User: The target is an exonuclease from Mycobacteriales, possibly a single domain of it: MRTDSIRARRARDRRSRGLRSPLLPQSVPAWMSRADEFDAVVIEAIAEIDAKWHDQLRELNIAVDDVPRMLPIDPSTIQWPAEVSADRAVPLARLIPASVDAEGNWTRAQVVVFRRPLELRSRDRDDLADLLREVLIEQVATYLGIDEDTVENGPG

The starting antibody Fv, with heavy (HC) and light (LC) chains each numbered sequentially, is: VH: EVQLVQSGAEVKKPGESLKISCKGSGYDSTDTLIAWVRQMPGKGLEWMGMIDMELSLTRYSPSFQGQVTISADKSITTAYLQWSSLKASDTAMYYCARLDDDPDWPMLYWGQGTLVTVSS VL: DIVMTQTPLSSPVTLGQPASISCRSSQSLSYSNGEADLSWLQQRPGQPPRLLIYKASNRASGVPDRFSGSGAGTDFTLKISRVEAEDVGVYYCMQEFQYPYTFGGGTKVEIK

This is the structural model for those sequences.
Amino acid sequence: MRTDSIRARRARDRRSRGLRSPLLPQSVPAWMSRADEFDAVVIEAIAEIDAKWHDQLRELNIAVDDVPRMLPIDPSTIQWPAEVSADRAVPLARLIPASVDAEGNWTRAQVVVFRRPLELRSRDRDDLADLLREVLIEQVATYLGIDEDTVENGPG
Amino acid sequence: EVQLVQSGAEVKKPGESLKISCKGSGYDSTDTLIAWVRQMPGKGLEWMGMIDMELSLTRYSPSFQGQVTISADKSITTAYLQWSSLKASDTAMYYCARLDDDPDWPMLYWGQGTLVTVSS
Amino acid sequence: DIVMTQTPLSSPVTLGQPASISCRSSQSLSYSNGEADLSWLQQRPGQPPRLLIYKASNRASGVPDRFSGSGAGTDFTLKISRVEAEDVGVYYCMQEFQYPYTFGGGTKVEIK
Repeated sequence: MRTDSIRARRARDRRSRGLRSPLLPQSVPAWMSRADEFDAVVIEAIAEIDAKWHDQLRELNIAVDDVPRMLPIDPSTIQWPAEVSADRAVPLARLIPASVDAEGNWTRAQVVVFRRPLELRSRDRDDLADLLREVLIEQVATYLGIDEDTVENGPG
Repeated sequence: EVQLVQSGAEVKKPGESLKISCKGSGYDSTDTLIAWVRQMPGKGLEWMGMIDMELSLTRYSPSFQGQVTISADKSITTAYLQWSSLKASDTAMYYCARLDDDPDWPMLYWGQGTLVTVSS
Repeated sequence: DIVMTQTPLSSPVTLGQPASISCRSSQSLSYSNGEADLSWLQQRPGQPPRLLIYKASNRASGVPDRFSGSGAGTDFTLKISRVEAEDVGVYYCMQEFQYPYTFGGGTKVEIK
């Protein structure tokens, strides 16, 4: 007896998903949206960095948002703070430091990557993986307070 | 229910400007990429480029970079293709197509086409 | 740019007989999970293109099951198991693996 009661509903979400964690198990293993494919590339890229920096990164969260939520006031003269990785006027990622939120709860430091700008800057998936690796190295370097070459090469 | 309705046919002379439109309905523009595709008379399809409707970010084929401008007005769910100075070689049928980032809906919806004729 | 080569250029077919269209890419369109970013489009005379197949083998909604896609890597095939009069038109493969997206040159299916 087949009991496929709610088949294919999971693959029909065509809207922007907002902020999410790519490290959580995906809910649709038989179907991969572009967002699910993107999340897999992020997981692979951060895993490479985490393999070298695991102890130092255990309090860092990685999150994905589909679109940046901070738009430049004047795109022609934008200067981004050090916590933002951007392609000119378009943010690609940002570091949100650990803090206390408006409700008084402790929040862990978080790197947010922006899927749609990253995909649009990338020619293909291999180029996306390279861009993500560069952006994540830059963000981890900012988080640890060290240079990018050190992040890339490891603590030894 | 998803529809892409393009502006009507155009007859132009070389050197004139032109802006054609692709108006969408039945979907949320915040999740939509719109592509433009050229088909020269009796020829195949050519991908010209696309726009992210929410971010107004464009990606052009190298063959069309600098030749046309793709833009959007997300408040009316409309994408545009524009020439500042038409050439006779721009005579073609132009389609818009919706690019969905879900694997179930890649380029599922196409506009009806806009015929552009450029002759002196 | 990825070059897409279709064969044959023209496929005259007796009504009710099968048709087979080949598409070859200049580089692999497949990912490690086996998926390939290859689509098939149908353009009937005087009409815009219509999606038939996506991800090499998945039929789009409303496409009859006489249409099937197969292939991986650089070699892809569209099959029509029994050609009907409404199947007359030009068929294009399109790769969505790498920008710019590119199309094959088209295959005209016609009833002989």

All structures and effects on binding here are computed estimates, untested by experiment.

If the binder carried LC N33F, would its predicted binding get stronger?

Model: No, it is predicted to weaken greatly instead. LC Asn33, in CDR-L1, only grazes target Met32. With phenylalanine there, the antibody cannot be placed reliably on the target. The ring may be too bulky for this spot, though so slight a contact explains little. The starting design remains the template.

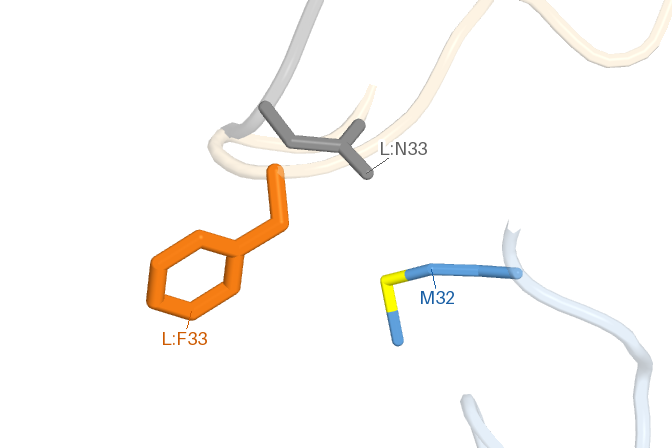
LC N33F overlaid on the template's pose near target Met32, with the old side chain gray, the new one orange and target residues blue. Here and below, any dashes link polar atoms that lie close in one sampled model; the text goes by what most predictions agree on, which may be fewer bonds.

User: Tell me if LC D37Y compromises predicted binding.

Model: Yes, modeled binding is severely compromised. LC Asp37 has no stable target contact in the template, and the mutant has no dependable pose, so contacts don't explain the loss. A small acid may suit this arginine-rich surface better than a large aromatic.

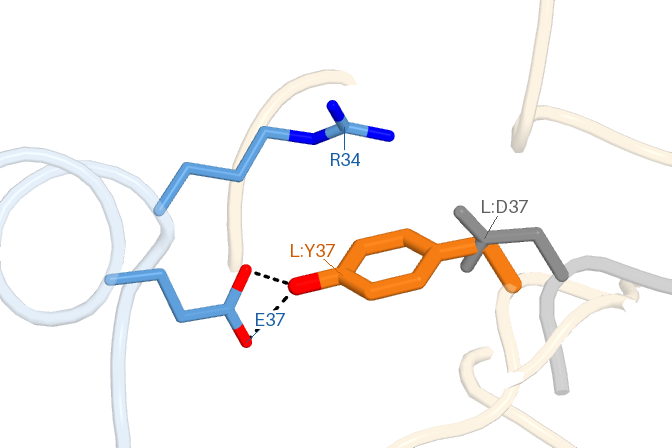
LC D37Y with target Arg34 and Glu37.

User: Does LC Y99E leave the expected affinity intact?

Model: No, expected affinity drops sharply. LC Tyr99, in CDR-L3, lies against target Arg123, and their backbones share a hydrogen bond. Glutamate might seem a natural partner for arginine, yet no convincing complex emerges, suggesting that the ring's packing matters more than an opposite charge.

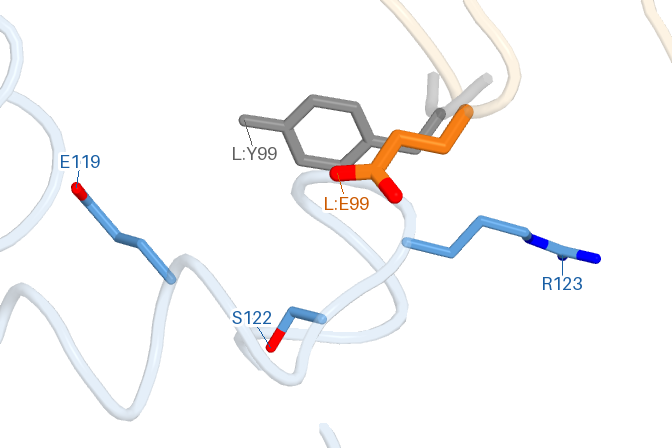
LC Y99E overlaid on the template's pose, with target Glu119, Ser122 and Arg123.

User: Would LC Q98K make modeled binding stronger?

Model: No, it is predicted to be much weaker. LC Gln98 rests against target Arg123 and Asp124 and hydrogen-bonds to the latter. Lysine could in principle pair with the aspartate, but it also brings positive charge beside the arginine. Repulsion is only an inference, since the mutant's placement is uncertain.

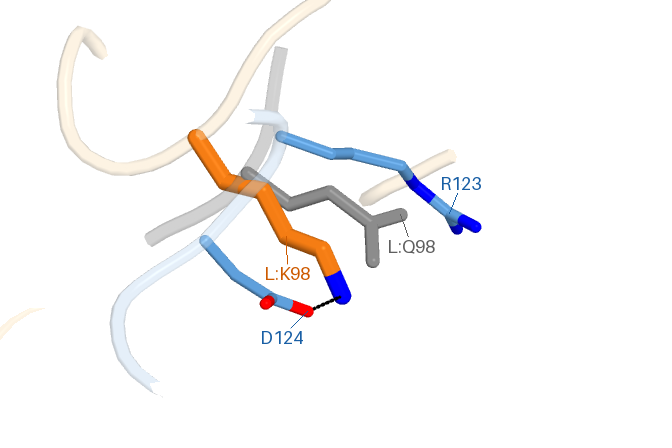
LC Q98K with target Arg123 and Asp124.

User: Tell me if HC L57G is expected to compromise binding.

Model: Yes, predicted binding suffers badly. HC Leu57, in CDR-H2, makes hydrophobic contact with target Val90 and Leu120. Glycine removes that side chain and may loosen the loop, either of which could explain why no clear binding mode remains.

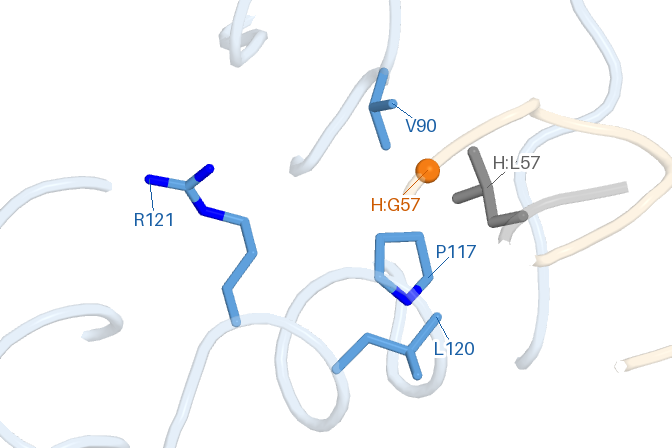
HC L57G with target Val90, Pro117, Leu120 and Arg121.

User: Does HC M53P+E54D leave predicted affinity intact?

Model: No, predicted affinity drops. HC position 53 has no lasting target contact as methionine or proline. HC Glu54 brushes target Arg116, whereas the shorter aspartate brushes Val67 and Leu71. The antibody shifts, and HC Leu55 gains packing against target Leu71 and Arg116, so the contacts don't account for the decline. Proline may strain the loop, but neither mutation is tested alone.

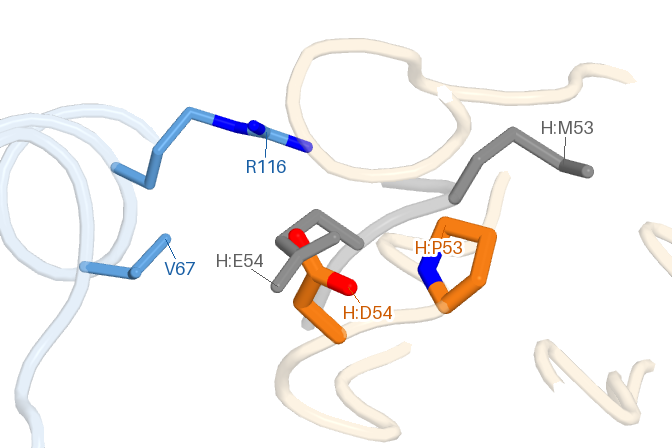
HC M53P+E54D with target Val67 and Arg116.

User: If the binder carried HC L33F+R59K, would computed binding get stronger?

Model: No, computed binding stays about the same. HC Phe33 packs against target Leu120, which the leucine hardly reaches. HC Lys59 keeps the arginine's hydrogen bonds to the target backbone at Leu120 and Ser122 but loses the one at Arg121. HC Asp31 and Glu54 also gain salt bridges to target Arg116. Lysine seems a workable donor in this pairing, but the template is unchanged.

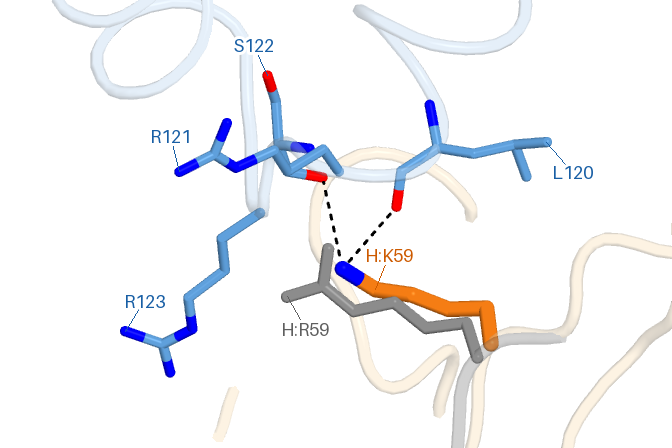
HC R59K with target Leu120, Arg121, Ser122 and Arg123.

User: Tell me if HC D102E + LC E35N compromises modeled binding.

Model: It doesn't; it strengthens it in the prediction. LC Glu35 sits close to the like charge of target Glu37. Neutral asparagine instead hydrogen-bonds to that glutamate and to the target's Met32 backbone, and packs against its Trp31. The pose adjusts, with HC Asp104 engaging target Ser33 and Arg34 as HC Pro103 leaves Ser33.

Turning repulsion into hydrogen bonding is a plausible cause. HC residue 102 has no steady contact in either form, but an indirect contribution can't be excluded. Both mutations enter the template.

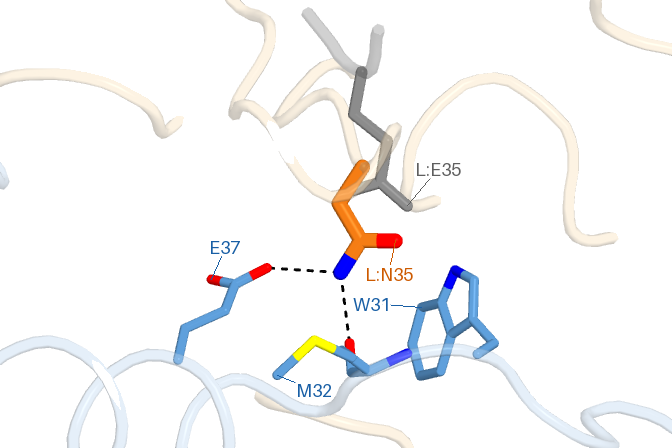
LC E35N with target Trp31, Met32 and Glu37.

User: Does HC D104V+W105Y leave the new template's predicted affinity intact?

Model: Yes, predicted affinity is essentially intact. In CDR-H3, HC Asp104 touches target Trp31, Ser33 and Arg34 and hydrogen-bonds with that arginine, against which HC Trp105 also packs. Valine retains only the Trp31 contact, tyrosine makes no stable one, and some CDR-L1 contacts go as the pose moves. The contacts don't explain this tolerance, and the pair isn't carried forward.

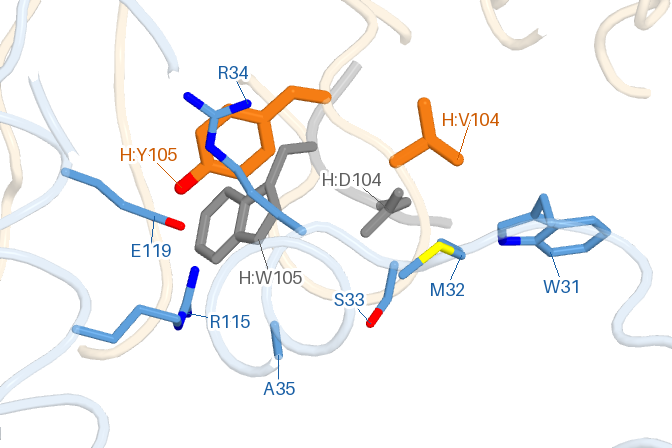
HC D104V+W105Y with target residues including Trp31, Ser33 and Arg34.

User: Would HC L57N+D101T strengthen predicted binding?

Model: No, predicted binding weakens greatly, leaving no trustworthy pose. In this template HC Leu57 covers target Val90, Pro117 and Leu120, while HC Asp101 only skims target Arg115. Polar asparagine probably suits that hydrophobic patch poorly, which fits the glycine result, although HC D101T may share the blame.

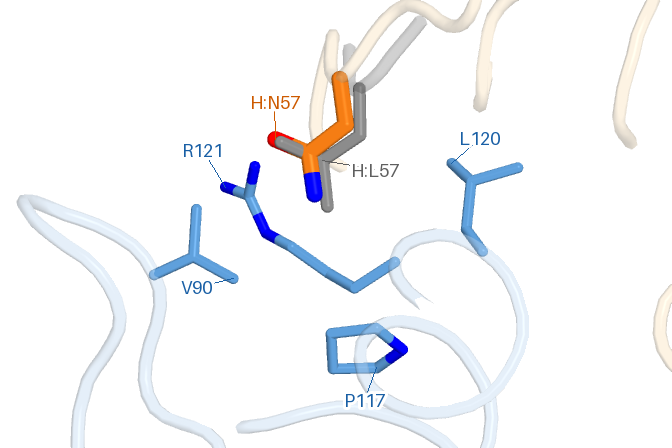
HC L57N overlaid on the template's pose, with target Val90, Pro117, Leu120 and Arg121.

User: Tell me if HC R59D + LC N58R compromises computed binding.

Model: Yes, computed binding is heavily compromised, and the complex becomes uncertain. HC Arg59 hydrogen-bonds to the target backbone at Leu120 and Arg121, a donor role that aspartate cannot fill. LC Asn58 lightly touches target Trp31, and arginine there adds bulk and positive charge. Either change could be responsible.

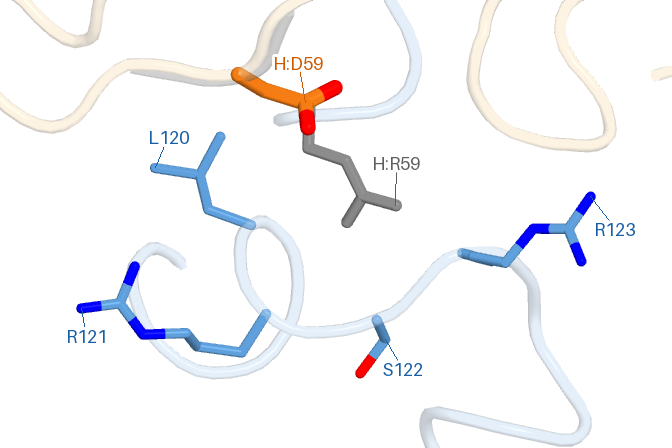
HC R59D with target Leu120, Arg121, Ser122 and Arg123.

User: Does HC D28T + LC Y99F preserve the expected affinity?

Model: Yes, expected affinity is about the same. Threonine gives up the salt bridge from HC Asp28 to target Arg14, while LC Phe99 keeps the tyrosine's packing and backbone hydrogen bond with target Arg123. In the shifted pose, HC Thr30 and Asp31 lose polar contacts with target Arg116, but HC Leu33 and Asp52 pack against it, perhaps compensating. The template stays.

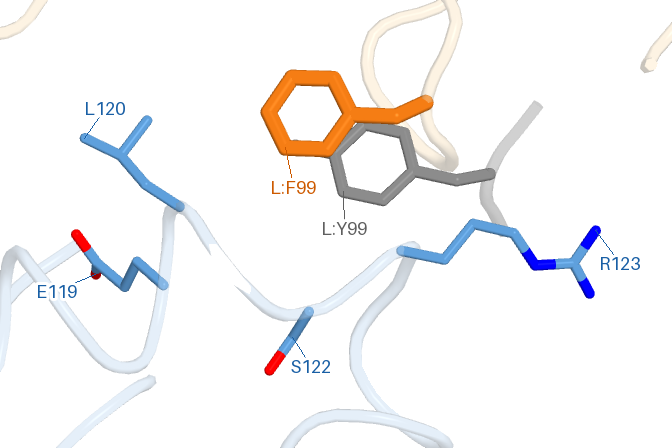
LC Y99F with target Glu119, Leu120, Ser122 and Arg123.

User: If the binder carried HC D28T+T32S, would modeled binding get stronger?

Model: No, modeled binding hardly changes. The salt bridge to target Arg14 disappears again, suggesting it is dispensable, and HC residue 32 just grazes target Arg116 as either threonine or serine. The antibody moves and sheds some CDR-L1 contacts without evident cost. Neither mutation is kept.

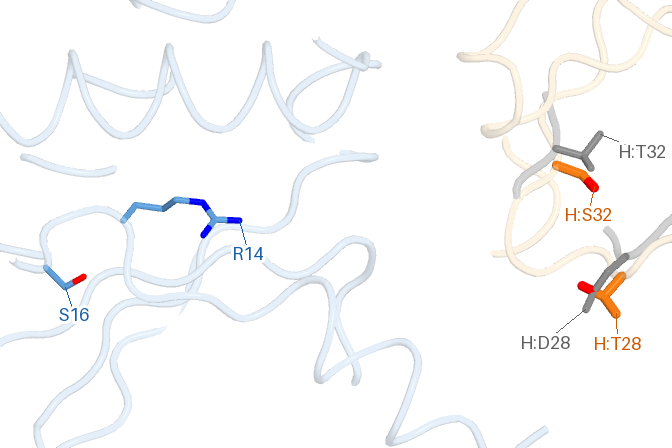
HC D28T+T32S with target Arg14 and Ser16.

User: Tell me if HC D100W+E102D compromises predicted binding.

Model: Yes, predicted binding is compromised. Neither position holds a steady target contact before or after, so the effect is probably indirect. As the pose shifts, HC Asp104 loses its packing and hydrogen bonds with target Arg34, and HC Pro103 returns to target Ser33. The bulky tryptophan, the reversion to aspartate or both may reshape CDR-H3.

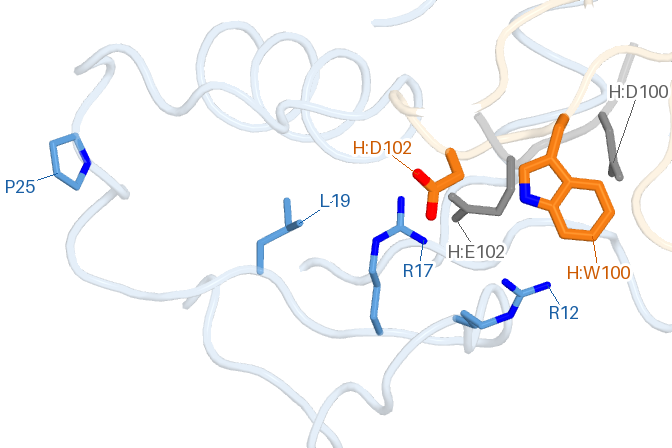
HC D100W+E102D with target Arg12, Arg17, Leu19 and Pro25.

User: Does LC Y99F alone leave computed affinity intact?

Model: Yes, computed affinity holds about level. Although the pose shifts, phenylalanine again preserves the packing and backbone hydrogen bonding with target Arg123. Set beside the glutamate mutant, this suggests that the ring matters and the hydroxyl is optional. The template keeps tyrosine.

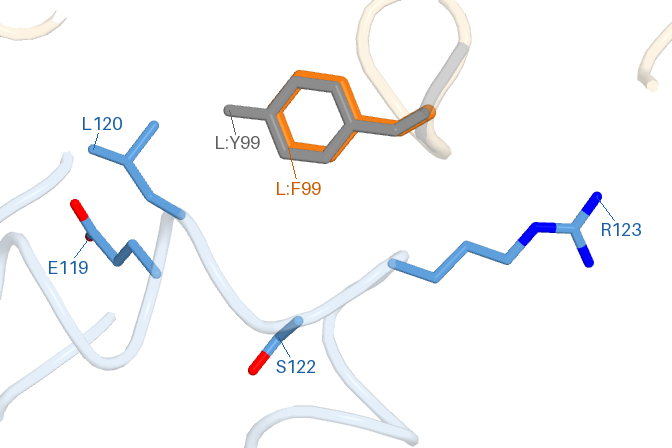
LC Y99F alone, with target Glu119, Leu120, Ser122 and Arg123.

User: Would LC Y31T make predicted binding stronger?

Model: Yes, it is predicted to get stronger. LC Tyr31 packs against target Arg125, and threonine keeps that contact. LC Asp37 now forms a salt bridge with the same arginine, possibly because the smaller side chain leaves room. The backbone of LC Glu96 gains a hydrogen bond to target Arg34 as that of HC Asp104 loses one, and HC Leu57 loses contact with target Leu120. The mutation joins the template.

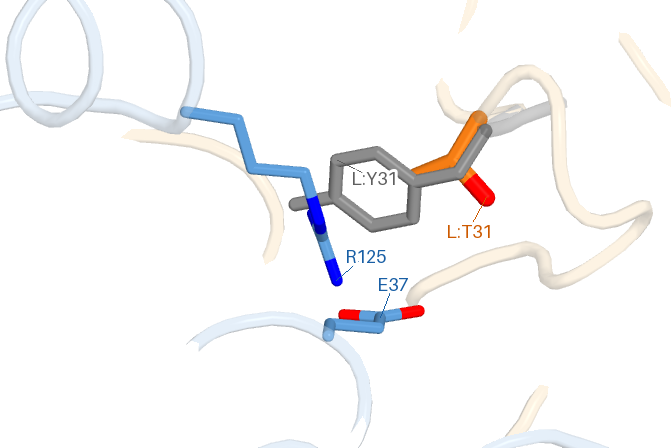
LC Y31T with target Glu37 and Arg125.

User: Which design is best overall, and what does this target want from a binder?

Model: The best carries HC D102E and LC Y31T+E35N, and is predicted to bind far better than the start: VH: EVQLVQSGAEVKKPGESLKISCKGSGYDSTDTLIAWVRQMPGKGLEWMGMIDMELSLTRYSPSFQGQVTISADKSITTAYLQWSSLKASDTAMYYCARLDDEPDWPMLYWGQGTLVTVSS VL: DIVMTQTPLSSPVTLGQPASISCRSSQSLSTSNGNADLSWLQQRPGQPPRLLIYKASNRASGVPDRFSGSGAGTDFTLKISRVEAEDVGVYYCMQEFQYPYTFGGGTKVEIK

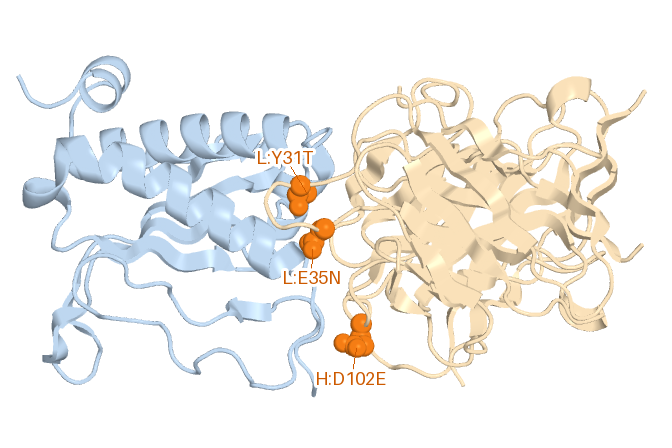
The final complex, with the target pale blue, the binder pale orange and the side chains that differ from the start as orange spheres.

On the heavy chain, the predictions favor hydrophobic side chains at HC 55 and 57, which together cover target Val67, Pro68, Leu71, Val90 and Pro117. They favor a long, positive hydrogen-bond donor at HC 59 for the target backbone around Leu120. Acids at HC 31 and 52 pair with target Arg116, while HC 104 and 105 meet target Arg34 but appear more tolerant of change.

On the light chain, they favor glutamine at LC 98 for target Asp124, an aromatic ring at LC 99 for target Arg123, and a small residue at LC 31 alongside an aspartate at LC 37 that bridges target Arg34 and Arg125. A neutral amide at LC 35 appears to suit target Glu37, though it is only tested together with glutamate at HC 102 when introduced.

The predictions argue against large aromatics at LC 33 or 37, lysine at LC 98, glutamate at LC 99 and glycine at HC 57. Paired mutants also cast doubt, less directly, on a polar residue at HC 57, an acid at HC 59, arginine at LC 58, proline at HC 53 and tryptophan at HC 100.